Side-chain substitutions in a minibinder against a YolD-like protein

The starting design is an 88-residue helical minibinder that lays its second and third helices against a helical stretch of its target, a YolD-like protein from Paenibacillus. Nothing here is measured: all structures and outcomes are computed predictions.

Target sequence: MRETAEELALVKKHTIYPFLMSTVENDKKKIAGSNVKMKSVYLQYLDNLQAKISLDMYQCKKNLKDNKIIIIEQTKSDLGLIVKYSNKEYKHKMDLHWSKVKVDVTLLLTDYMKVDITELI

Starting design: GFRARLRGLKAKREEMRRAFRVVKAAHARGDEAGDLAFMGRAVAFFEELIAYKIAVDASGLPEDEKEELKRAVDEIKAEIFRQMRYIL

The predicted pose of the binder on its target:
């Protein structure tokens, strides 16, 4: 079998996590510089989220290894992200347009925040 | 009180430092067996640090003392986060 939906989903999640962390970090910086009344509460919430995301990122890395999936190369272009990976000697390529990366980051973040936005997107 | 609890958190910071040195050395040798357990400990400790800050904020302590205690905890949080980033 050359590729399964489960393997592709795992590679995609692994690929998306760093963008999610960067997004949260950047938003924390903007909140820290703002005048919002509940600033400390929001920053503490996002701090806790990043710690939980970090644990899940490590678990995702371990799941790739356990399934013998190796990330060969990840390259950025103006159009998106290209990830080359292998499983059991077969090589695969995942192409993600930047708009898809944004959607995937959003969905993953809302899962952590326990907010359902699927009807709005 | 809050200062005694902070001393306890600083003691846990030292425990985390010792655990991190062991895991870091093993990780550098390709032995990642302890990584996940360390990450779990770090998350649990991070939650303790946040709970402490919330309790300080809710207390009747003078504002300058609240800020002092929260700053000390923030330094610990930053260190734990750096340890987690290194393992990732």
């Amino acid at each position: 079998m050359r590729e399964t939906a489960e393997e592709l989903a795992l590679v995609k999640k692994h690929t998306i996590y760093p963008f999610l962390m960067s997004t949260v970090e950047n938003d924390k910086k903007k909140i820290a510089g703002s005048n919002v009344k509940m600033k400390s509460v929001y920053l503490q919430y996002l701090d806790n989220l990043q710690a939980k995301i970090s644990l899940d990122m490590y678990q995702c890395k371990k799941n790739l290894k356990d399934n013998k999936i190796i990330i060969i190369e990840q390259t950025k272009s103006d159009l998106g992200l290209i990830v080359k990976y292998s499983n059991k000697e077969y090589k695969h390529k995942m192409d993600l347009h930047w708009s898809k990366v944004k959607v995937d980051v959003t969905l993953l973040l809302t899962d952590y925040m326990k907010v359902d936005i699927t009807e709005l997107i | 009180g809050f200062r005694a609890r902070l001393r306890g958190l600083k003691a846990k910071r030292e425990e985390m430092r010792r655990a991190f040195r062991v895991v870091k050395a093993a990780h550098a040798r390709g032995d990642e067996a302890g990584d996940l357990a360390f990450m779990g400990r770090a998350v649990a400790f991070f939650e303790e640090l946040i709970a402490y800050k919330i309790a300080v904020d809710a207390s009747g302590l003078p504002e300058d003392e609240k800020e002092e205690l929260k700053r000390a905890v923030d330094e610990i949080k930053a260190e734990i986060f750096r340890q987690m980033r290194y393992i990732l």

The binder's second helix runs along the target from Tyr58, past Leu55 and Ala51, to a polar patch of Asn48, Asp47 and Gln44. Its third helix runs back alongside, ending near target Tyr58 and Lys61. Every substitution is in the binder, and each variant is made from and compared with the running best, initially the starting design.

What does Ile87Arg do at the end of the third helix?

Prediction: The modelled interface deteriorates. Ile87 rests against the ring of target Tyr58, whereas the arginine variant cannot be placed on the target with confidence. A charged side chain may be a poor replacement for a hydrophobic one here.

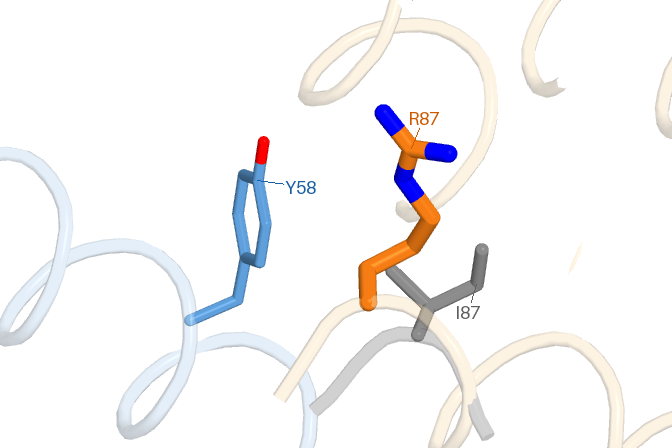
Ile87Arg beside target Tyr58, with the old side chain in gray, the new one in orange and the target in blue. Here and below, any dashes link polar atoms that lie close in one sampled model; the discussion ignores those that don't recur across predictions.

How does Asp74Glu, earlier in that helix, fare?

Prediction: The modelled interface is essentially unchanged. Asp74 has no consistent partner on the target. The longer glutamate brings its negative charge near target Asp47, apparently at little cost, and is not kept.

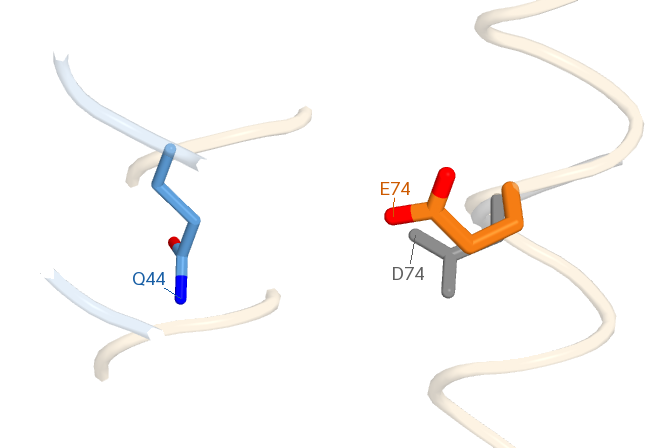
Asp74Glu, shown with target Gln44.

What happens with Met84Arg and Ile87Lys together?

Prediction: Predicted affinity is far lower. Met84 and Ile87 lie against target Ala51 and Tyr58, respectively, and with both replaced no reliable arrangement emerges. Putting positive charges on this nonpolar face of the third helix is a likely cause, though the share of each is unknown.

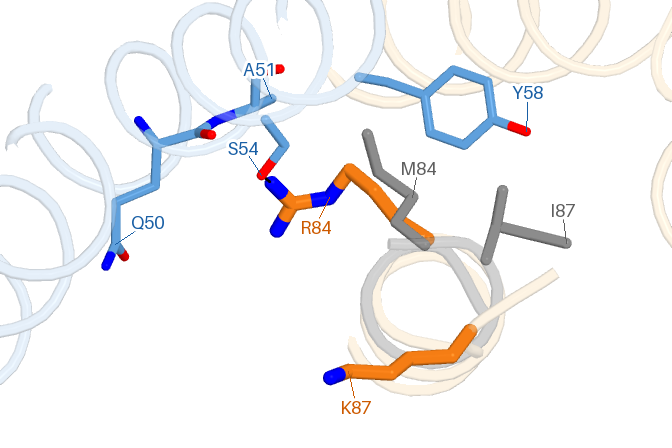
Met84Arg and Ile87Lys with target Gln50, Ala51, Ser54 and Tyr58.

And Met39Val with Ile50Ser, on the second helix?

Prediction: The pair gives lower predicted affinity. Met39 spans target Ser54, Leu55 and Tyr58, while Ile50 meets target Gln44 and Asn48. Both replacements are smaller, but the variant's placement is too uncertain to show their contacts, and neither can be blamed individually.

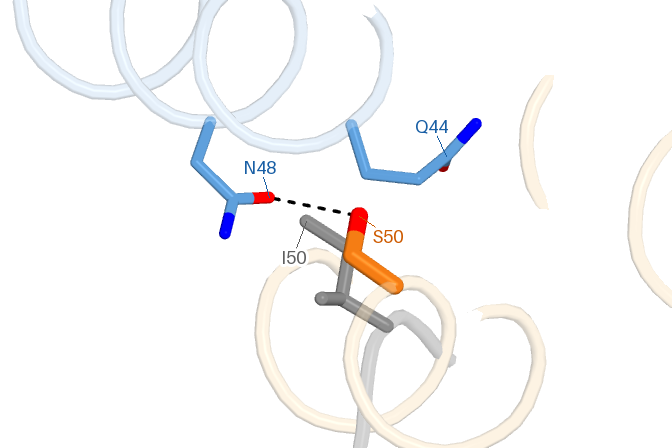
Ile50Ser with target Gln44 and Asn48.

What follows from combining His27Glu and Leu36Val?

Prediction: The modelled interface deteriorates sharply. His27, in the first helix, makes no regular target contact, while Leu36, in the second, leans on target Tyr58. Valine's shorter reach might matter, as might the new charge, but there is no trustworthy model of the complex to decide.

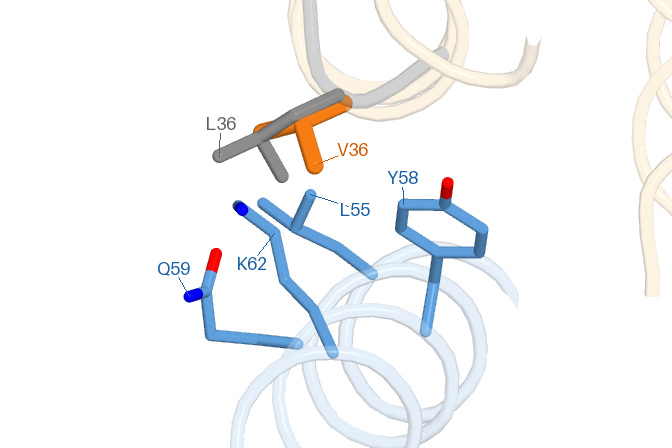
Leu36Val with target Leu55, Tyr58, Gln59 and Lys62.

Does Glu32Asp, in the loop before the second helix, make a difference?

Prediction: Predicted affinity stays level. Both acids form a salt bridge with target Lys65, so the pairing seems to tolerate a shorter side chain. The starting design remains the running best.

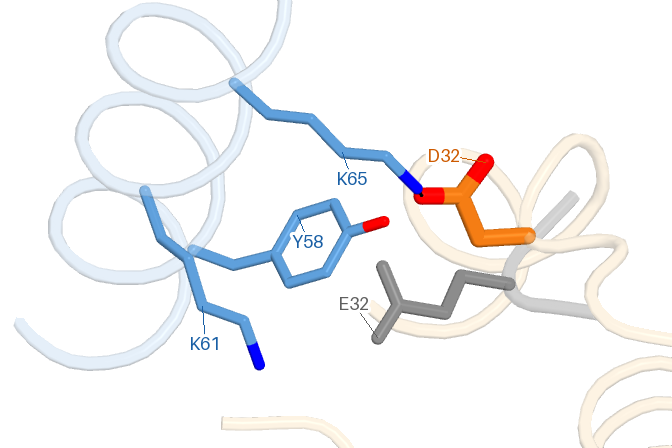
Glu32Asp with target Tyr58, Lys61 and Lys65.

What is the effect of Ile87Leu?

Prediction: The modelled interface improves, and this variant becomes the running best. Where isoleucine touches target Tyr58, leucine instead makes a backbone hydrogen bond to target Lys61. It stays hydrophobic but branches farther from the main chain, which may let the helix end settle into position for that bond.

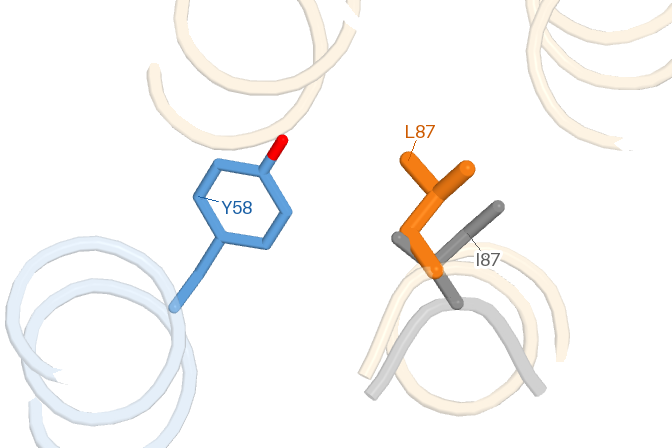
Ile87Leu beside target Tyr58.

How do Gly40Lys and Ile54Leu, toward opposite ends of the second helix, fare together?

Prediction: Predicted affinity is higher, and both are carried forward. Gly40 only grazes target Leu55, whereas lysine has a long hydrocarbon stem to lay against it. Leu54 keeps isoleucine's contact with target Gln44 and also reaches Val41. Either addition to the packing could account for the gain.

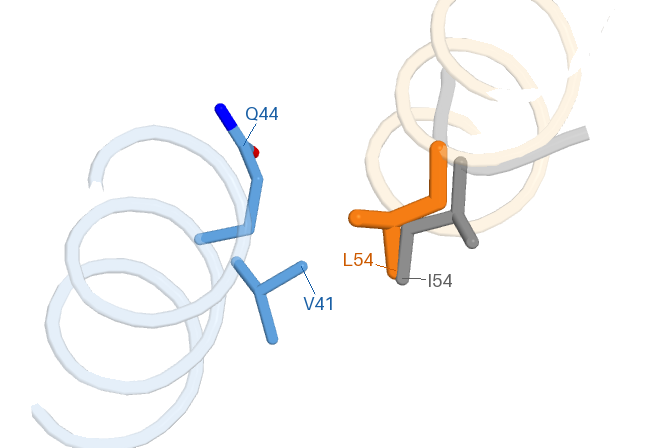
Ile54Leu with target Val41 and Gln44.

What about Phe46Asn with Ile50Ser, a turn apart on the second helix?

Prediction: The modelled interface improves greatly, giving a new running best. Beforehand, Phe46 and Ile50 press nonpolar side chains against target Asp47 and Asn48. Now Asn46 hydrogen-bonds to those residues and still touches target Ala51, while Ser50 hydrogen-bonds to target Gln44 and Asn48. Nearby, binder Leu54 gains contact with target Ser40, and binder Phe81 takes over from Lys77 in packing against target Asp47.

The likely reason is that the polar patch now has partners to replace the water it loses on burial. Ile50Ser also appeared in the unfavorable pairing with Met39Val, so its value may depend on context, and neither substitution can take sole credit.

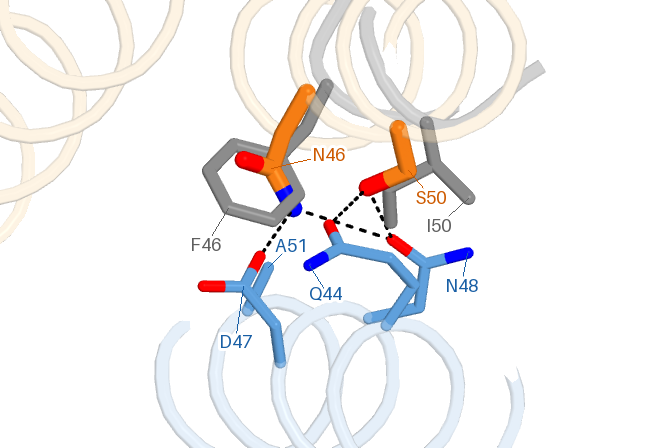
Phe46Asn and Ile50Ser with target Gln44, Asp47, Asn48 and Ala51.

Where does Lys40Trp with Leu87Glu lead?

Prediction: It leads to lower predicted affinity. Tryptophan touches target Leu55 as lysine does, but Glu87 loses the backbone bond to target Lys61. Surrounding contacts shift too, with binder Leu36 leaving target Tyr58 and Gln59 for Leu55. The result fits the earlier trouble with charge at binder position 87, although the bulky tryptophan may contribute.

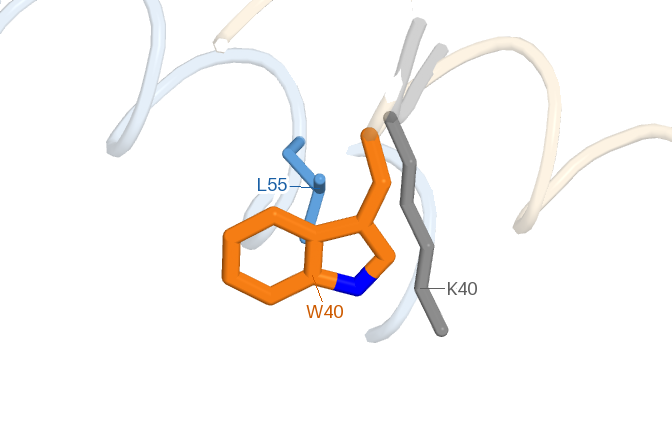
Lys40Trp beside target Leu55.

What does Leu88Phe do at the binder's C terminus?

Prediction: The modelled interface deteriorates. Leu88 sits against target Met57 and Tyr58, its backbone bonded to Lys61. Phenylalanine trades target Met57 for Ser54, and binder residues 87 and 88 both lose their bonds to target Lys61. The rigid ring may fit this spot less comfortably.

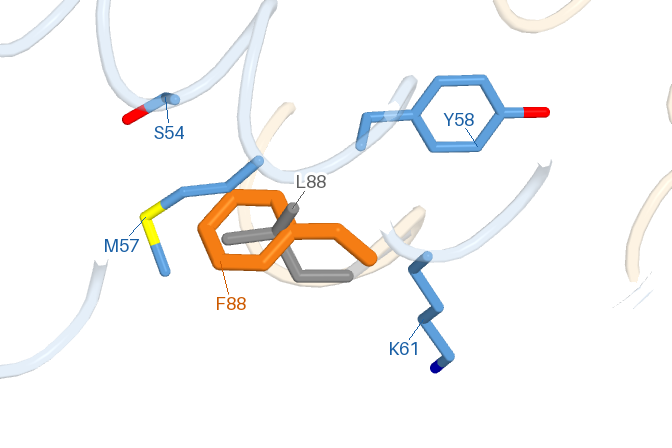
Leu88Phe with target Ser54, Met57, Tyr58 and Lys61.

How does the design respond to Phe81Arg in the third helix?

Prediction: Predicted affinity is about the same. Phenylalanine's packing against target Asp47, Gln50 and Ala51 gives way to a salt bridge with Asp47, and binder Glu47 comes against target Asn48. These changes may offset one another. Phe81 stays.

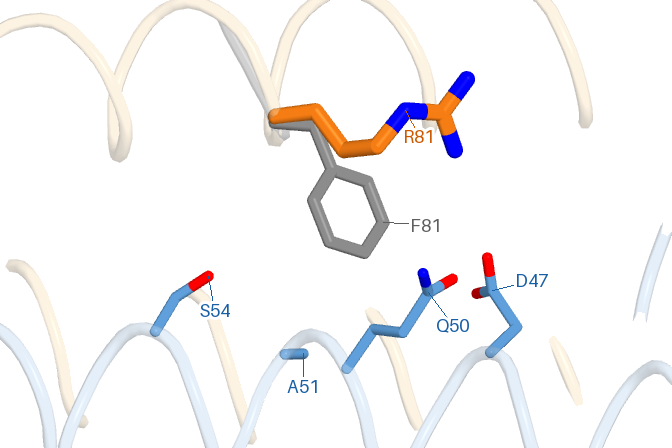
Phe81Arg with target Asp47, Gln50, Ala51 and Ser54.

Does Pro62Ser alter the picture?

Prediction: The modelled interface holds steady. In the loop between the second and third helices, neither proline nor the more flexible serine engages the target consistently. The running best is retained.

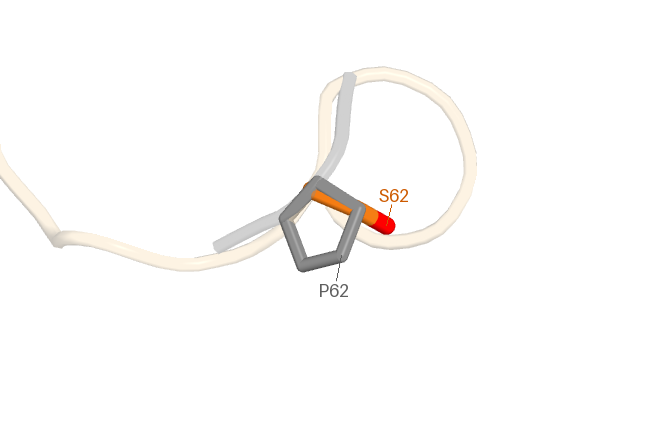
Pro62Ser, with no target residue near enough to be drawn.

What comes of pairing Phe81Leu with Leu88Phe?

Prediction: Predicted affinity is lower. Leu81 gives up the ring's contacts with target Asp47, Gln50 and Ala51. Other packing lapses, including binder Leu36 on target Tyr58, although binder Glu47 gains a salt bridge to target Lys52. Phe88 this time keeps leucine's contacts, including the bond to target Lys61. That casts suspicion on Leu81, but Leu88Phe is unfavorable alone as well.

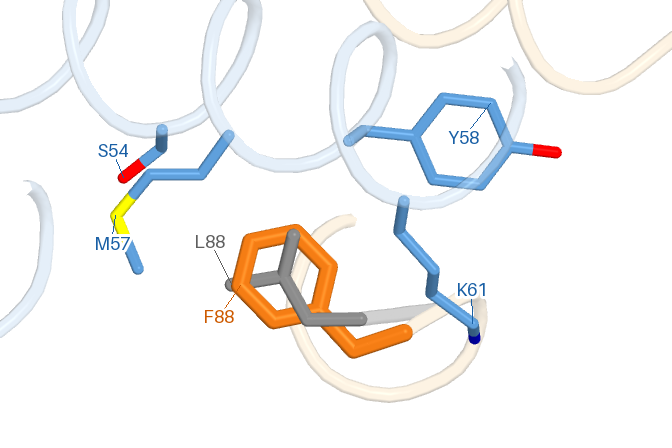
Leu88Phe with target Ser54, Met57, Tyr58 and Lys61.

And Asp57Ser with Leu88Ile?

Prediction: There is no clear change in predicted affinity, and neither is kept. On the second helix, Asp57's hydrogen bond to target Ser40 dwindles to a glancing touch. Ile88 preserves the contacts with target Met57, Tyr58 and Lys61 and adds Ser54. Both seem tolerated, unless their effects cancel.

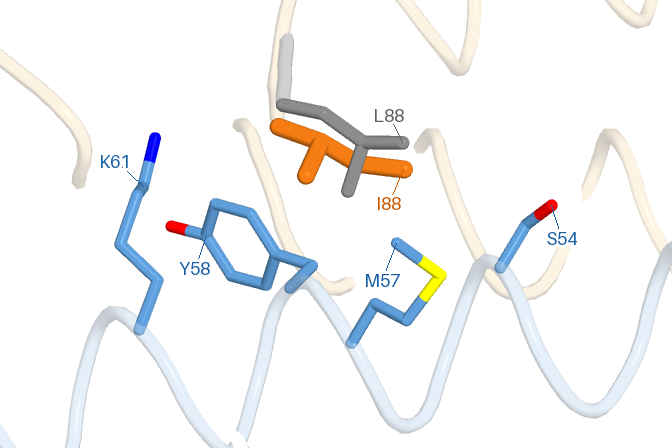
Leu88Ile with target Ser54, Met57, Tyr58 and Lys61.

What do Met39Phe and Glu47Tyr bring to the second helix?

Prediction: With these rings the modelled interface deteriorates. Phe39 meets target Ser54, Leu55 and Tyr58 just as methionine does, and Tyr47 rests on target Asn48, which glutamate hardly reaches. The contacts do not explain the decline.

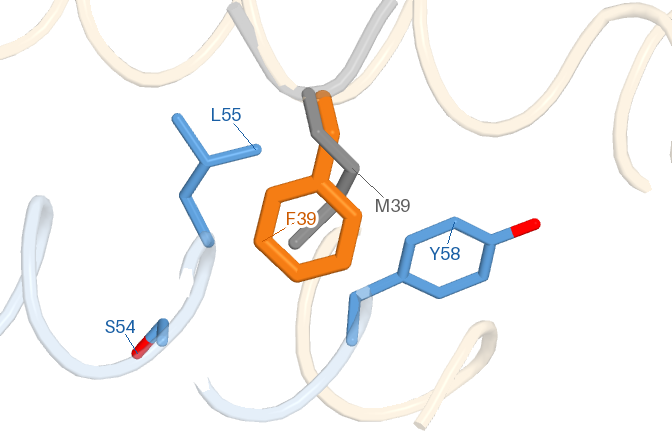
Met39Phe with target Ser54, Leu55 and Tyr58.

How does Ser50Glu with Arg71Lys turn out?

Prediction: Predicted affinity is much lower. Glu50 still touches target Gln44 and Asn48, but lacks serine's hydrogen bonds and puts a negative charge beside target Asp47. Binder Asn46 loses its bond to that aspartate, and binder Leu54 parts from target Ser40 and Val41. Position 71, in the third helix, has no lasting target contact in either form, so Glu50 is the likelier cause.

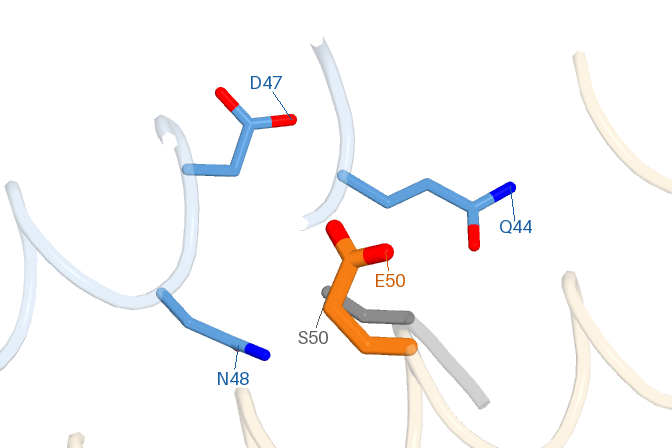
Ser50Glu with target Gln44, Asp47 and Asn48.

What results from Leu54Ile with Phe81Tyr?

Prediction: The modelled interface is comparable, and the running best stands. Ile54 holds target Val41 and Gln44 but not Ser40. Tyr81 loses target Gln50 while adding hydrogen bonds to the Asp47 side chain and the target backbone at Asp47 and Ala51. New bonds may do no more than repay lost packing and displaced water.

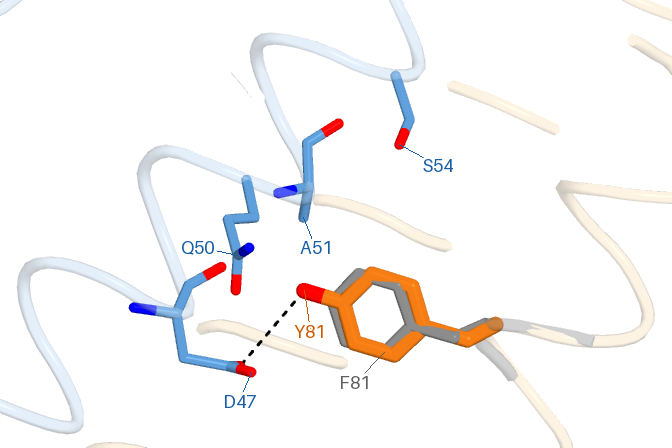
Phe81Tyr with target Asp47, Gln50, Ala51 and Ser54.

What does Lys53Thr do in the second helix?

Prediction: Predicted affinity is much the same, and Lys53 stays. Either side chain lies against target Gln44. Hydrogen bonds from binder Asn46 to target Asp47 and from binder Ser50 to target Gln44 drop out, as does binder Phe81's contact with Asp47, so the contacts leave the even result unexplained.

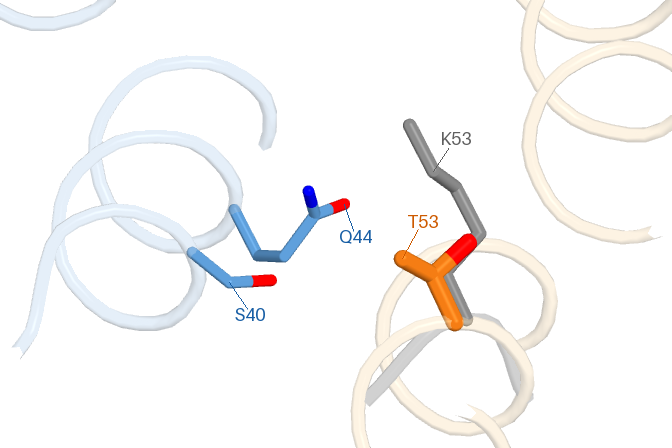
Lys53Thr with target Ser40 and Gln44.

The best design overall carries Gly40Lys, Phe46Asn, Ile50Ser, Ile54Leu and Ile87Leu. Its interface is modelled with confidence, and its predicted affinity is far higher than that of the starting design.

Final design: GFRARLRGLKAKREEMRRAFRVVKAAHARGDEAGDLAFMKRAVAFNEELSAYKLAVDASGLPEDEKEELKRAVDEIKAEIFRQMRYLL

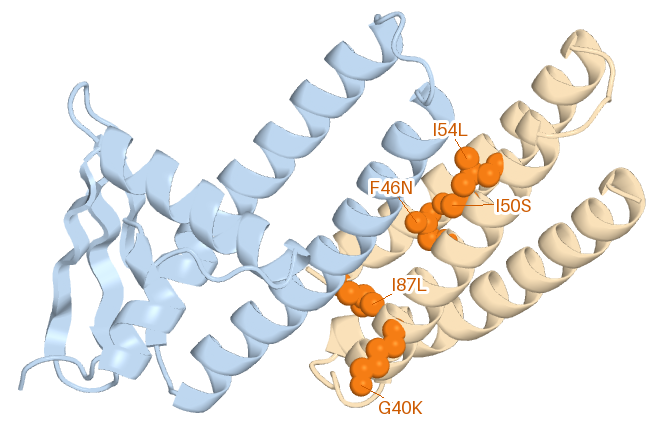
The whole final complex, with the target in pale blue, the binder in pale orange and the side chains that differ from the start as orange spheres.

What, then, does this target want from a binder? Opposite target Gln44, Asp47 and Asn48, the predictions favor small, neutral hydrogen-bonding side chains, namely binder Asn46 and Ser50 together, with binder Lys77 pairing with the aspartate. Around target Ala51, Leu55, Met57 and Tyr58, they favor nonaromatic hydrophobic side chains: binder Leu36, Met39, Val43 and Met84, and leucine or isoleucine at 88. They also favor binder Leu87, with its backbone bond to target Lys61, and the combination of Lys40 and Leu54, which extends the packing.

Binder position 81 appears to accept phenylalanine, tyrosine or arginine, each of which engages target Asp47, and positions 32, 53, 62 and 74 tolerate the substitutions tried. The predictions argue against charge at binder position 87 and phenylalanine at 88. From paired substitutions only, they also caution against an acid at 50, arginine at 84, and replacing Leu36 or Met39.